Designing a minibinder against a Xylariales haloacid dehalogenase

The target is a haloacid dehalogenase from Xylariales.

Target sequence: MSSQIGSPRPTQAATVTQQQQQQQQQRRVKAVFFDFMGTCLDWHSSVVRALPQAIPEPIRSAMALDWRQAFFEDIQFRSFQNMPQLDIDAAHRWALLRVLENETYKDHAHRFFRQGCAHANGDGGDFCCVNPAFEDAVRSWHSMSAWPDVLPALRALRETDPELELFVLANGTTRLQLDLARSSGLGEVFAMLFSSELLGVHKPAPDSYGKALGLVRAGPESAVMVAAHAYDTRAARALGFSTVYVHRWTDDRKEDMEAVRRENDCFLGEGGMRGLVGAIESLCRA

Starting binder: SEFLQQMVAVMMKFFLDYMKKNGASPEAIKKMEEVIKYFSKNADKFTDEELKEIKKILWELYS

Computed backbone of the complex, before any changes:
Amino acid sequence: MSSQIGSPRPTQAATVTQQQQQQQQQRRVKAVFFDFMGTCLDWHSSVVRALPQAIPEPIRSAMALDWRQAFFEDIQFRSFQNMPQLDIDAAHRWALLRVLENETYKDHAHRFFRQGCAHANGDGGDFCCVNPAFEDAVRSWHSMSAWPDVLPALRALRETDPELELFVLANGTTRLQLDLARSSGLGEVFAMLFSSELLGVHKPAPDSYGKALGLVRAGPESAVMVAAHAYDTRAARALGFSTVYVHRWTDDRKEDMEAVRRENDCFLGEGGMRGLVGAIESLCRA
Amino acid sequence: SEFLQQMVAVMMKFFLDYMKKNGASPEAIKKMEEVIKYFSKNADKFTDEELKEIKKILWELYS
């Protein structure tokens, strides 16, 4: 039989005002960390708009999804091999090349390369065999719209709890996070944008989460990770974060959503971040 | 094929960019630039089998 370790409790004679002040002073959640791409940002719509328009939209959508998948596979491979992660733009370039090798896209891949390129000039500094469409597609990862539910939810969260601090915790360069914050209009709601470049370590390495906590002087017991990727919420949970999973149709397409529902403290499905305030409030009361 | 030639040429240029950003020696960079120039002038002389092997090597160097 386990023993019960008692803690001081207010007497039943305590006033309502005293109980309310005690509950407010015992804030459970102090920091909420957000994954950015996918979780807050509709990367799929932005990438699809930037792909060559002569390619039919269903095929551009499939390309974008395959491109995101290839990108994650490269990151996972390099992490498994204990290899340094690539610059984010380089990683997107290489992943796009892998997509263009897919037989599914054989009738469209030429639109990403200069037709009849001789290669003879050999300048080395430009990508003479790529069409501007290739570089425009890669650049589109730096310019994203937020999902329509995100800004209203983040503003509502700030209004409900003005002392709560909101942060981005995302893999990639600091330049990328700055570009995304500007293009999405979300920059003013976040106190800090933590990039893996800034932290010197990539998610899901434990130090990604631990360094961010240390910098903001929070313990994991007072922190929440919000993400549309199970690898991210699982890694944060292993360090003691509370977790809110946000389902986005564009992300985690091969994950078992039944398992994801069970393993997270909160699951936000249809409606996206409209349930965010309620989720955070429930974690504050727990 | 022309597609394979274009893929290999682009991969070589991406690898050169990777080398520059990761502090490869000036000698290594110059040698890679010479390889790219040679390939650019002779890409149509490579068989598809040779292009696939070069692509495989470039992926291994990237990885």
């Amino acid at each position: 039989m386990s023993s019960q370790i008692g803690s001081p409790r207010p007497t039943q004679a305590a006033t309502v005002t005293q109980q309310q002040q005690q509950q407010q002073q015992q804030r459970r959640v102090k920091a909420v960390f957000f994954d950015f791409m996918g979780t807050c940002l509709d990367w799929h719509s932005s990438v699809v708009r930037a792909l060559p328009q002569a390619i039919p939209e269903p095929i551009r959508s499939a390309m974008a999804l395959d491109w995101r998948q290839a990108f994650f596979e490269d990151i996972q491979f390099r992490s498994f091999q204990n290899m340094p992660q690539l610059d984010i733009d380089a990683a997107h370039r290489w992943a796009l090349l892998r997509v263009l090798e897919n037989e599914t896209y054989k009738d469209h891949a030429h639109r990403f390369f200069r037709q009849g390129c001789a290669h003879a000039n050999g300048d080395g500094g430009d990508f003479c065999c790529v069409n501007p469409a290739f570089e425009d597609a890669v650049r589109s990862w730096h310019s994203m719209s937020a999902w329509p539910d995100v800004l209203p939810a983040l503003r509502a969260l700030r209004e409900t709890d003005p002392e709560l601090e909101l942060f981005v915790l995302a893999n990639g360069t600091t330049r990328l996070q700055l570009d995304l914050a500007r293009s999405s209009g979300l920059g003013e709601v976040f106190a800090m944008l933590f990039s893996s470049e800034l932290l010197g370590v990539h998610k899901p390495a434990p130090d990604s989460y631990g360094k961010a906590l240390g910098l903001v002087r929070a313990g994991p017991e007072s922190a929440v990770m919000v993400a549309a990727h199970a690898y991210d919420t699982r890694a944060a949970r292993a360090l003691g974060f509370s977790t809110v999973y946000v389902h986005r149709w564009t992300d985690d397409r091969k994950e078992d959503m039944e398992a994801v529902r069970r393993e997270n403290d909160c699951f936000l499905g249809e409606g996206g971040m409209r349930g965010l305030v309620g989720a955070i409030e429930s974690l504050c009361r727990a | 094929s022309e597609f394979l030639q274009q893929m290999v040429a682009v991969m070589m240029k991406f690898f050169l960019d990777y080398m520059k950003k990761n502090g490869a020696s000036p000698e290594a960079i110059k040698k890679m630039e010479e390889v790219i120039k040679y390939f650019s002038k002779n890409a149509d002389k490579f068989t598809d089998e040779e292009l696939k092997e070069i692509k495989k090597i470039l992926w291994e160097l990237y990885s």

Every structure and binding outcome here is predicted from models of the complex, not measured.

Problem: The binder's Val10, in helix 1, packs against the target's Leu97, Phe113, Cys129 and Val130. If V10Y were adopted, would it be worth keeping for binding purposes?

Solution: No, predicted binding falls sharply. Tyrosine keeps Phe113, reaches the target's Phe134 and hydrogen-bonds to its Glu135, but the binder's Gln6, Phe14 and Tyr18 all lose contacts. The ring is probably too bulky for the helix to sit flush. The starting binder remains the working design.

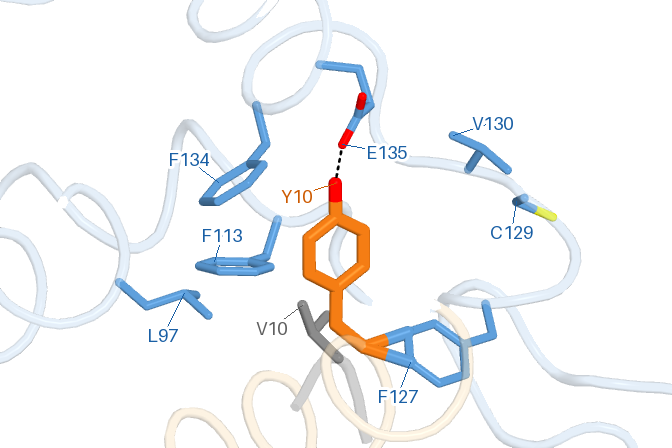
V10Y near the target's Leu97, Phe113, Phe134 and Glu135, with the old side chain gray, the new one orange and target residues blue. Throughout, dashed lines are the polar contacts of just the one model drawn; only those that persist from model to model count as bonds in the text.

Problem: Ser40, in the binder's helix 2, rests on the target's His119. What is the expected affinity change for the S40T variant?

Solution: A decrease, so serine stays. Threonine finds no steady partner, and the binder's Val10 loses the target's Cys129 and Val130. The added methyl may disturb the loop carrying these target residues.

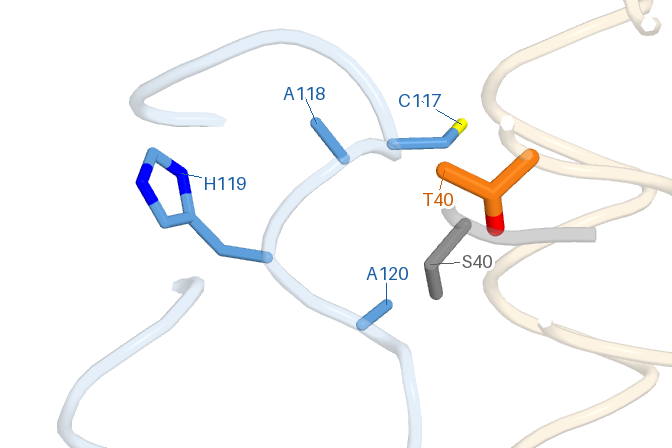
S40T beside the target's Cys117, Ala118, His119 and Ala120.

Problem: The binder's last residue, Ser63, grazes the target's Phe77, Arg78 and Met83. S63A: keep or toss, binding-wise?

Solution: Toss; predicted binding worsens. Alanine brushes only Met83. The hydroxyl may suit this chain end, though such faint contacts explain little.

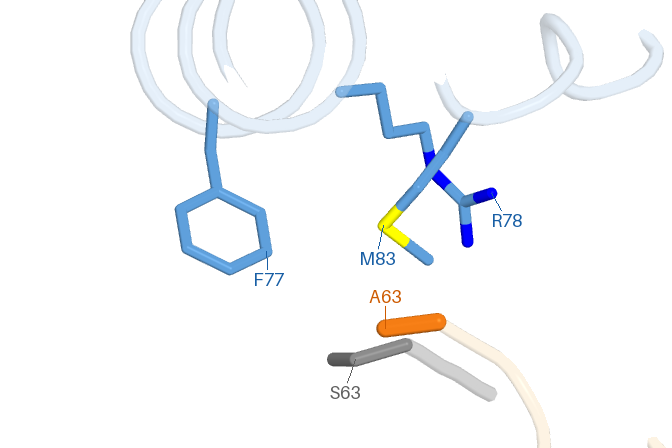
S63A with the target's Phe77, Arg78 and Met83.

Problem: Back to the binder's Val10, nestled among the target's Leu97, Phe113, Cys129 and Val130. How does binding shift, if at all, with V10A?

Solution: It shifts upward in the prediction, and V10A joins the working design. Alanine touches only Leu97, but the binder's Phe14 gains the target's Val130, and its Lys21 meets the target's Asp87. Taken with the tyrosine result, this suggests that a small side chain lets the whole helix settle better.

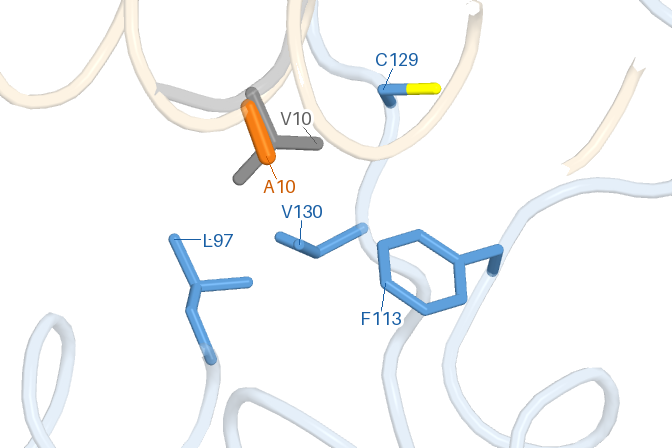
V10A among the target's Leu97, Phe113, Cys129 and Val130.

Problem: Next door, the binder's Ala9 lies against the target's Phe127 and Cys129. Would A9I be worth adopting?

Solution: No, modelled binding declines steeply. Isoleucine keeps Cys129 and trades Phe127 for His119. The binder's Ala10 loses the target's Leu97, while its Lys21 gives up a salt bridge with Asp87 and ends up near the target's like-charged Arg93. The extra bulk seems to push helix 1 out of place.

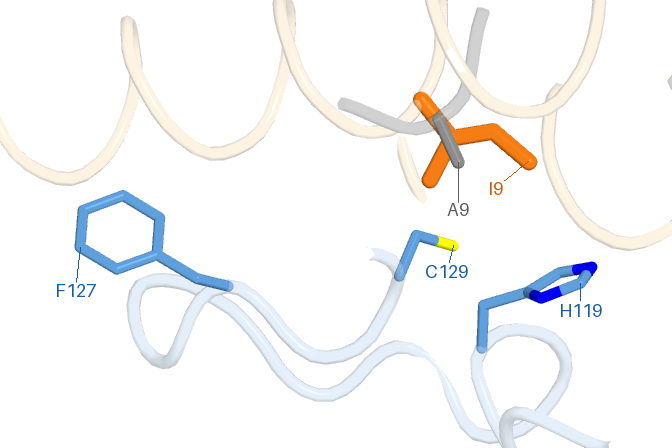
A9I with the target's His119, Phe127 and Cys129.

Problem: The binder's Lys21, late in helix 1, packs against the target's Asp87 and forms a salt bridge with it. What affinity change is expected from K21T?

Solution: None to speak of, and lysine stays. Threonine has no lasting contact with the target, so the salt bridge appears dispensable. Charge pairs at an interface's edge often add little, because water competes for both partners.

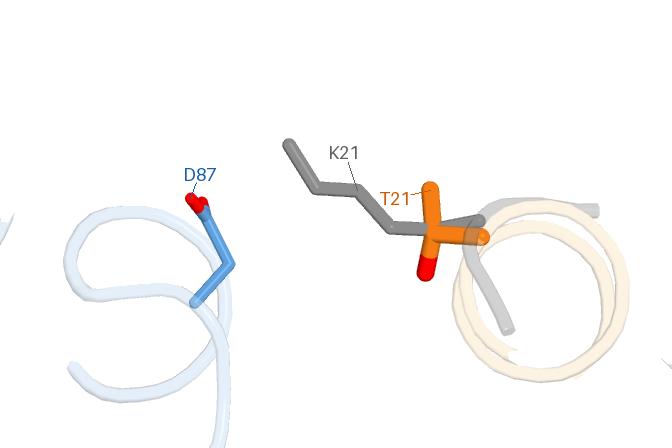
K21T near the target's Asp87.

Problem: In the working design, the binder's Ser40 now sits against the target's Phe127. S40F: keep or toss?

Solution: Either would do, since predicted binding is about the same, and serine is retained. The new ring also packs on Phe127, as now do the binder's Lys13, Glu33 and Lys37. Its Ala9 loses that residue and its Gln6 loses the target's Cys129, so gains and losses may cancel.

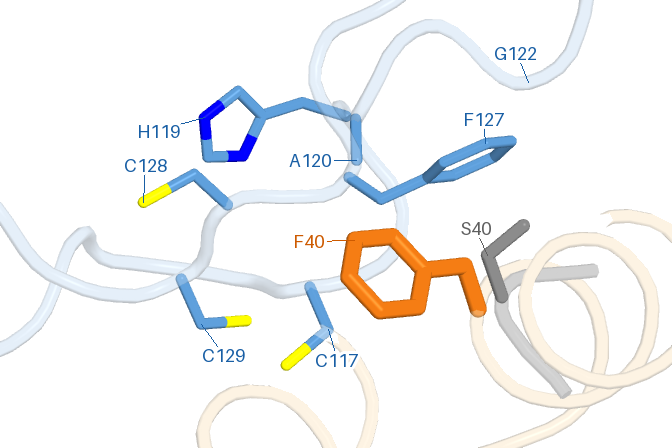
S40F by the target loop containing His119, Gly122, Phe127 and Cys129.

Problem: Tyr62, in the binder's helix 3, packs on the target's Leu86 and Trp94, and its backbone hydrogen-bonds to the target's Arg78. Does Y62T move binding up, down or not at all?

Solution: Computed binding hardly moves, and the working design is unchanged. Threonine loses Leu86 but keeps Trp94 and the backbone hydrogen bond. The aromatic ring is apparently not essential here.

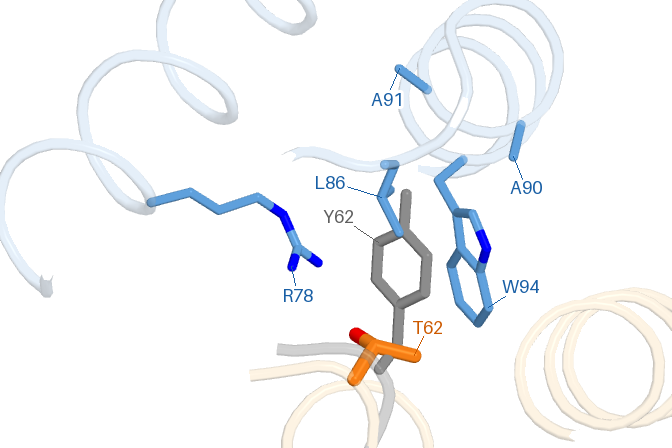
Y62T with the target's Arg78, Leu86 and Trp94.

Problem: Phe39, in the binder's helix 2, only skims the target's Phe127. If F39L were adopted, would it be worth keeping?

Solution: Not especially; predicted binding barely changes, so phenylalanine stays. Leucine makes no steady contact with the target, but there was probably little to lose.

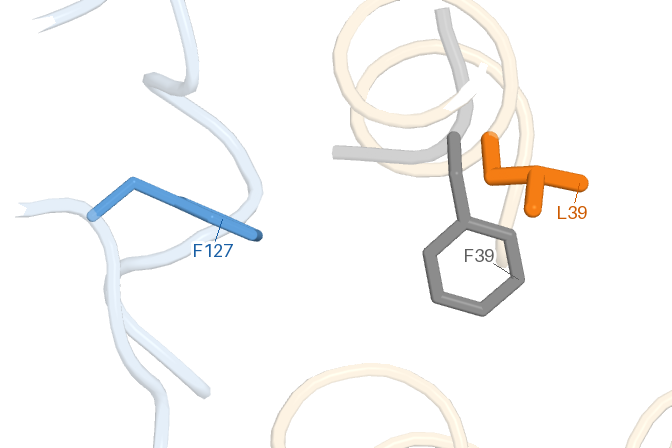
F39L near the target's Phe127.

Problem: Gln6, in the binder's helix 1, packs on the target's Phe113 and Cys129 and hydrogen-bonds to the backbone of its Arg114. What should Q6K do to affinity?

Solution: A decrease is predicted, and the mutation is dropped. Lysine keeps all those interactions and adds the target's Cys117, although the binder's Lys21 no longer packs on Asp87. The contacts give no clear explanation, but a positive charge may be less welcome than a neutral amide beside Arg114.

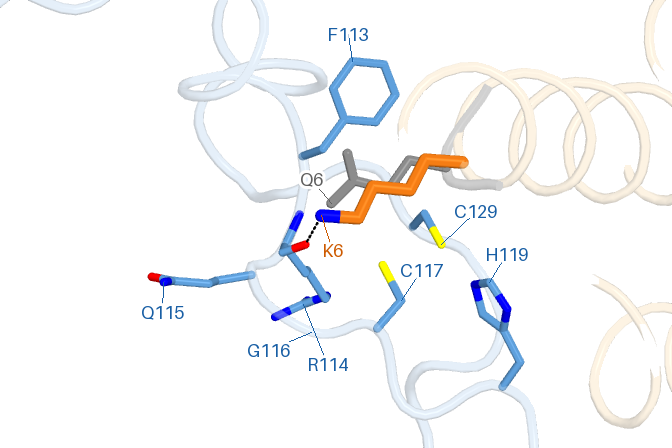
Q6K with the target's Phe113, Arg114, Cys117 and Cys129.

Problem: The binder's Tyr18, farther along helix 1, leans on the target's Leu86. Y18K: keep or toss, binding-wise?

Solution: Toss; modelled binding is much worse. Lysine finds no stable partner, and the binder's Gln6, Ala10 and Phe14 lose the target's Cys129, Leu97 and Trp94, respectively. The ring likely anchors this end of the helix on a nonpolar surface that a charged side chain covers poorly.

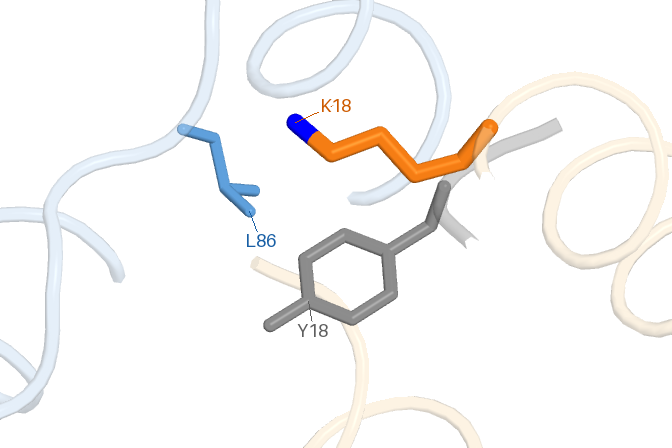
Y18K near the target's Leu86.

Problem: The binder's Phe14, in the middle of helix 1, is surrounded by the target's Arg93, Trp94, Leu97, Val130 and Phe134. Which way, if any, does binding shift with F14L?

Solution: Far downward in the prediction, so phenylalanine stays. Leucine holds Arg93 and Trp94 and picks up the target's Phe127, but loses Leu97, Val130 and Phe134. It is hydrophobic too, yet seems too small to fill this pocket as a flat ring does.

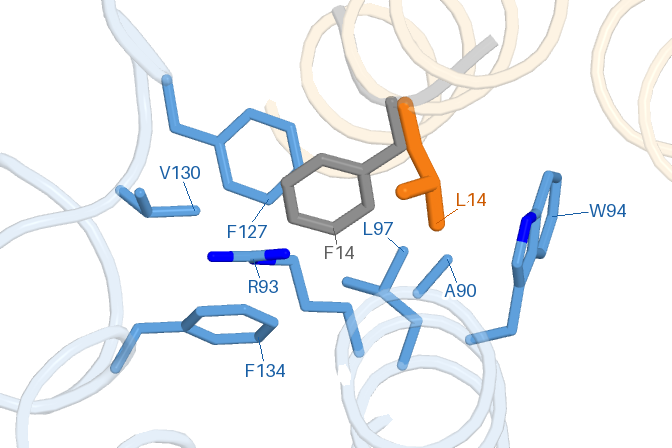
F14L among the target's Arg93, Trp94, Leu97, Phe127, Val130 and Phe134.

Problem: Phe3, near the start of the binder, packs on the target's Glu101, Ala109 and Phe113. Would F3L be worth adopting?

Solution: No, predicted binding declines. Leucine retains Ala109 and Phe113 but not Glu101, and the binder's Met7 slips from the target's Leu97 to Leu100. The broader ring probably covers this patch better and steadies its neighbor.

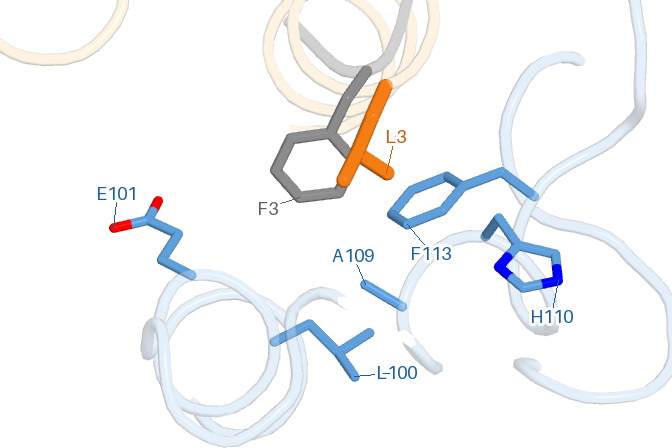
F3L with the target's Leu100, Glu101, Ala109 and Phe113.

Problem: The binder's Ser40 still rests on the target's Phe127. What is the expected affinity change for S40L?

Solution: A decrease, and serine stays again. Leucine adds the target's Ala118 and Gly122, but the binder's Gln6 and Phe14 lose the target's Cys129 and Val130. Size alone cannot be the cause, since phenylalanine was tolerated. Branched side chains such as leucine and threonine may fit this loop awkwardly.

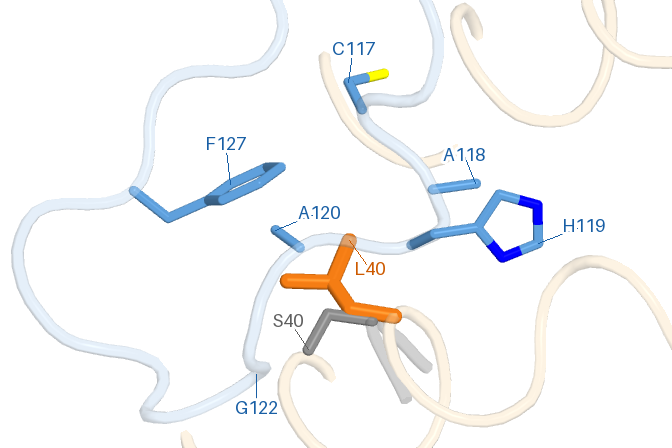
S40L beside the target's Ala118, Gly122 and Phe127.

Problem: The binder's Tyr62 lies on the target's Leu86 and Trp94, with its backbone bonded to Arg78. Y62M: keep or toss?

Solution: Keep; predicted binding improves greatly, and Y62M enters the working design. Methionine preserves all those interactions. The binder's Phe15 now packs on Trp94 and its Ser63 on the target's Phe77, while its Met7 loses the target's Glu101. A flexible nonpolar chain may fit more snugly than tyrosine's rigid ring while still reaching Leu86, which threonine did not.

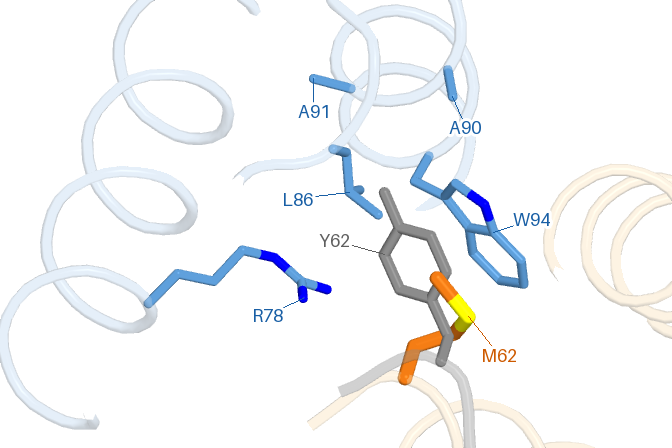
Y62M with the target's Arg78, Leu86 and Trp94.

The best design overall is V10A+Y62M, predicted to bind far better than the starting binder, with a confidently modelled interface.

Final binder: SEFLQQMVAAMMKFFLDYMKKNGASPEAIKKMEEVIKYFSKNADKFTDEELKEIKKILWELMS

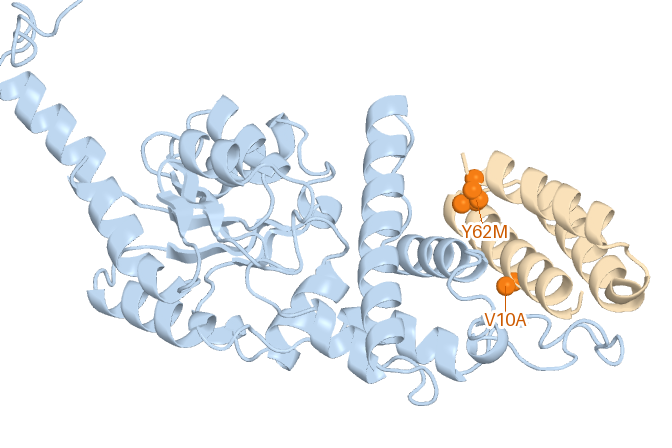
The final complex, with the target pale blue, the binder pale orange and the side chains changed by V10A+Y62M as orange spheres.

The predictions favor a binder that lays helix 1 closely along the target's nonpolar surface around Trp94, Leu97 and Phe113. Aromatic rings do best among the residues tried at binder positions 3, 14 and 18, with Phe14 filling the central pocket and Tyr18 covering the target's Leu86. Positions 9 and 10 do best as alanine, and position 6 as neutral glutamine. On helix 3, the models prefer flexible methionine at 62, against the target's Leu86 and Trp94, followed by serine at 63. The binder's Trp59 also packs broadly nearby, though it was never varied.

Binder positions 21 and 39 tolerate the changes tried, and position 40 accepts serine or phenylalanine. The predictions argue against bulk at 9 or 10, leucine at 3 or 14, lysine at 6 or 18, and threonine or leucine at 40. Across this interface, they favor side chains that let their neighbors pack well over those that merely add contacts of their own.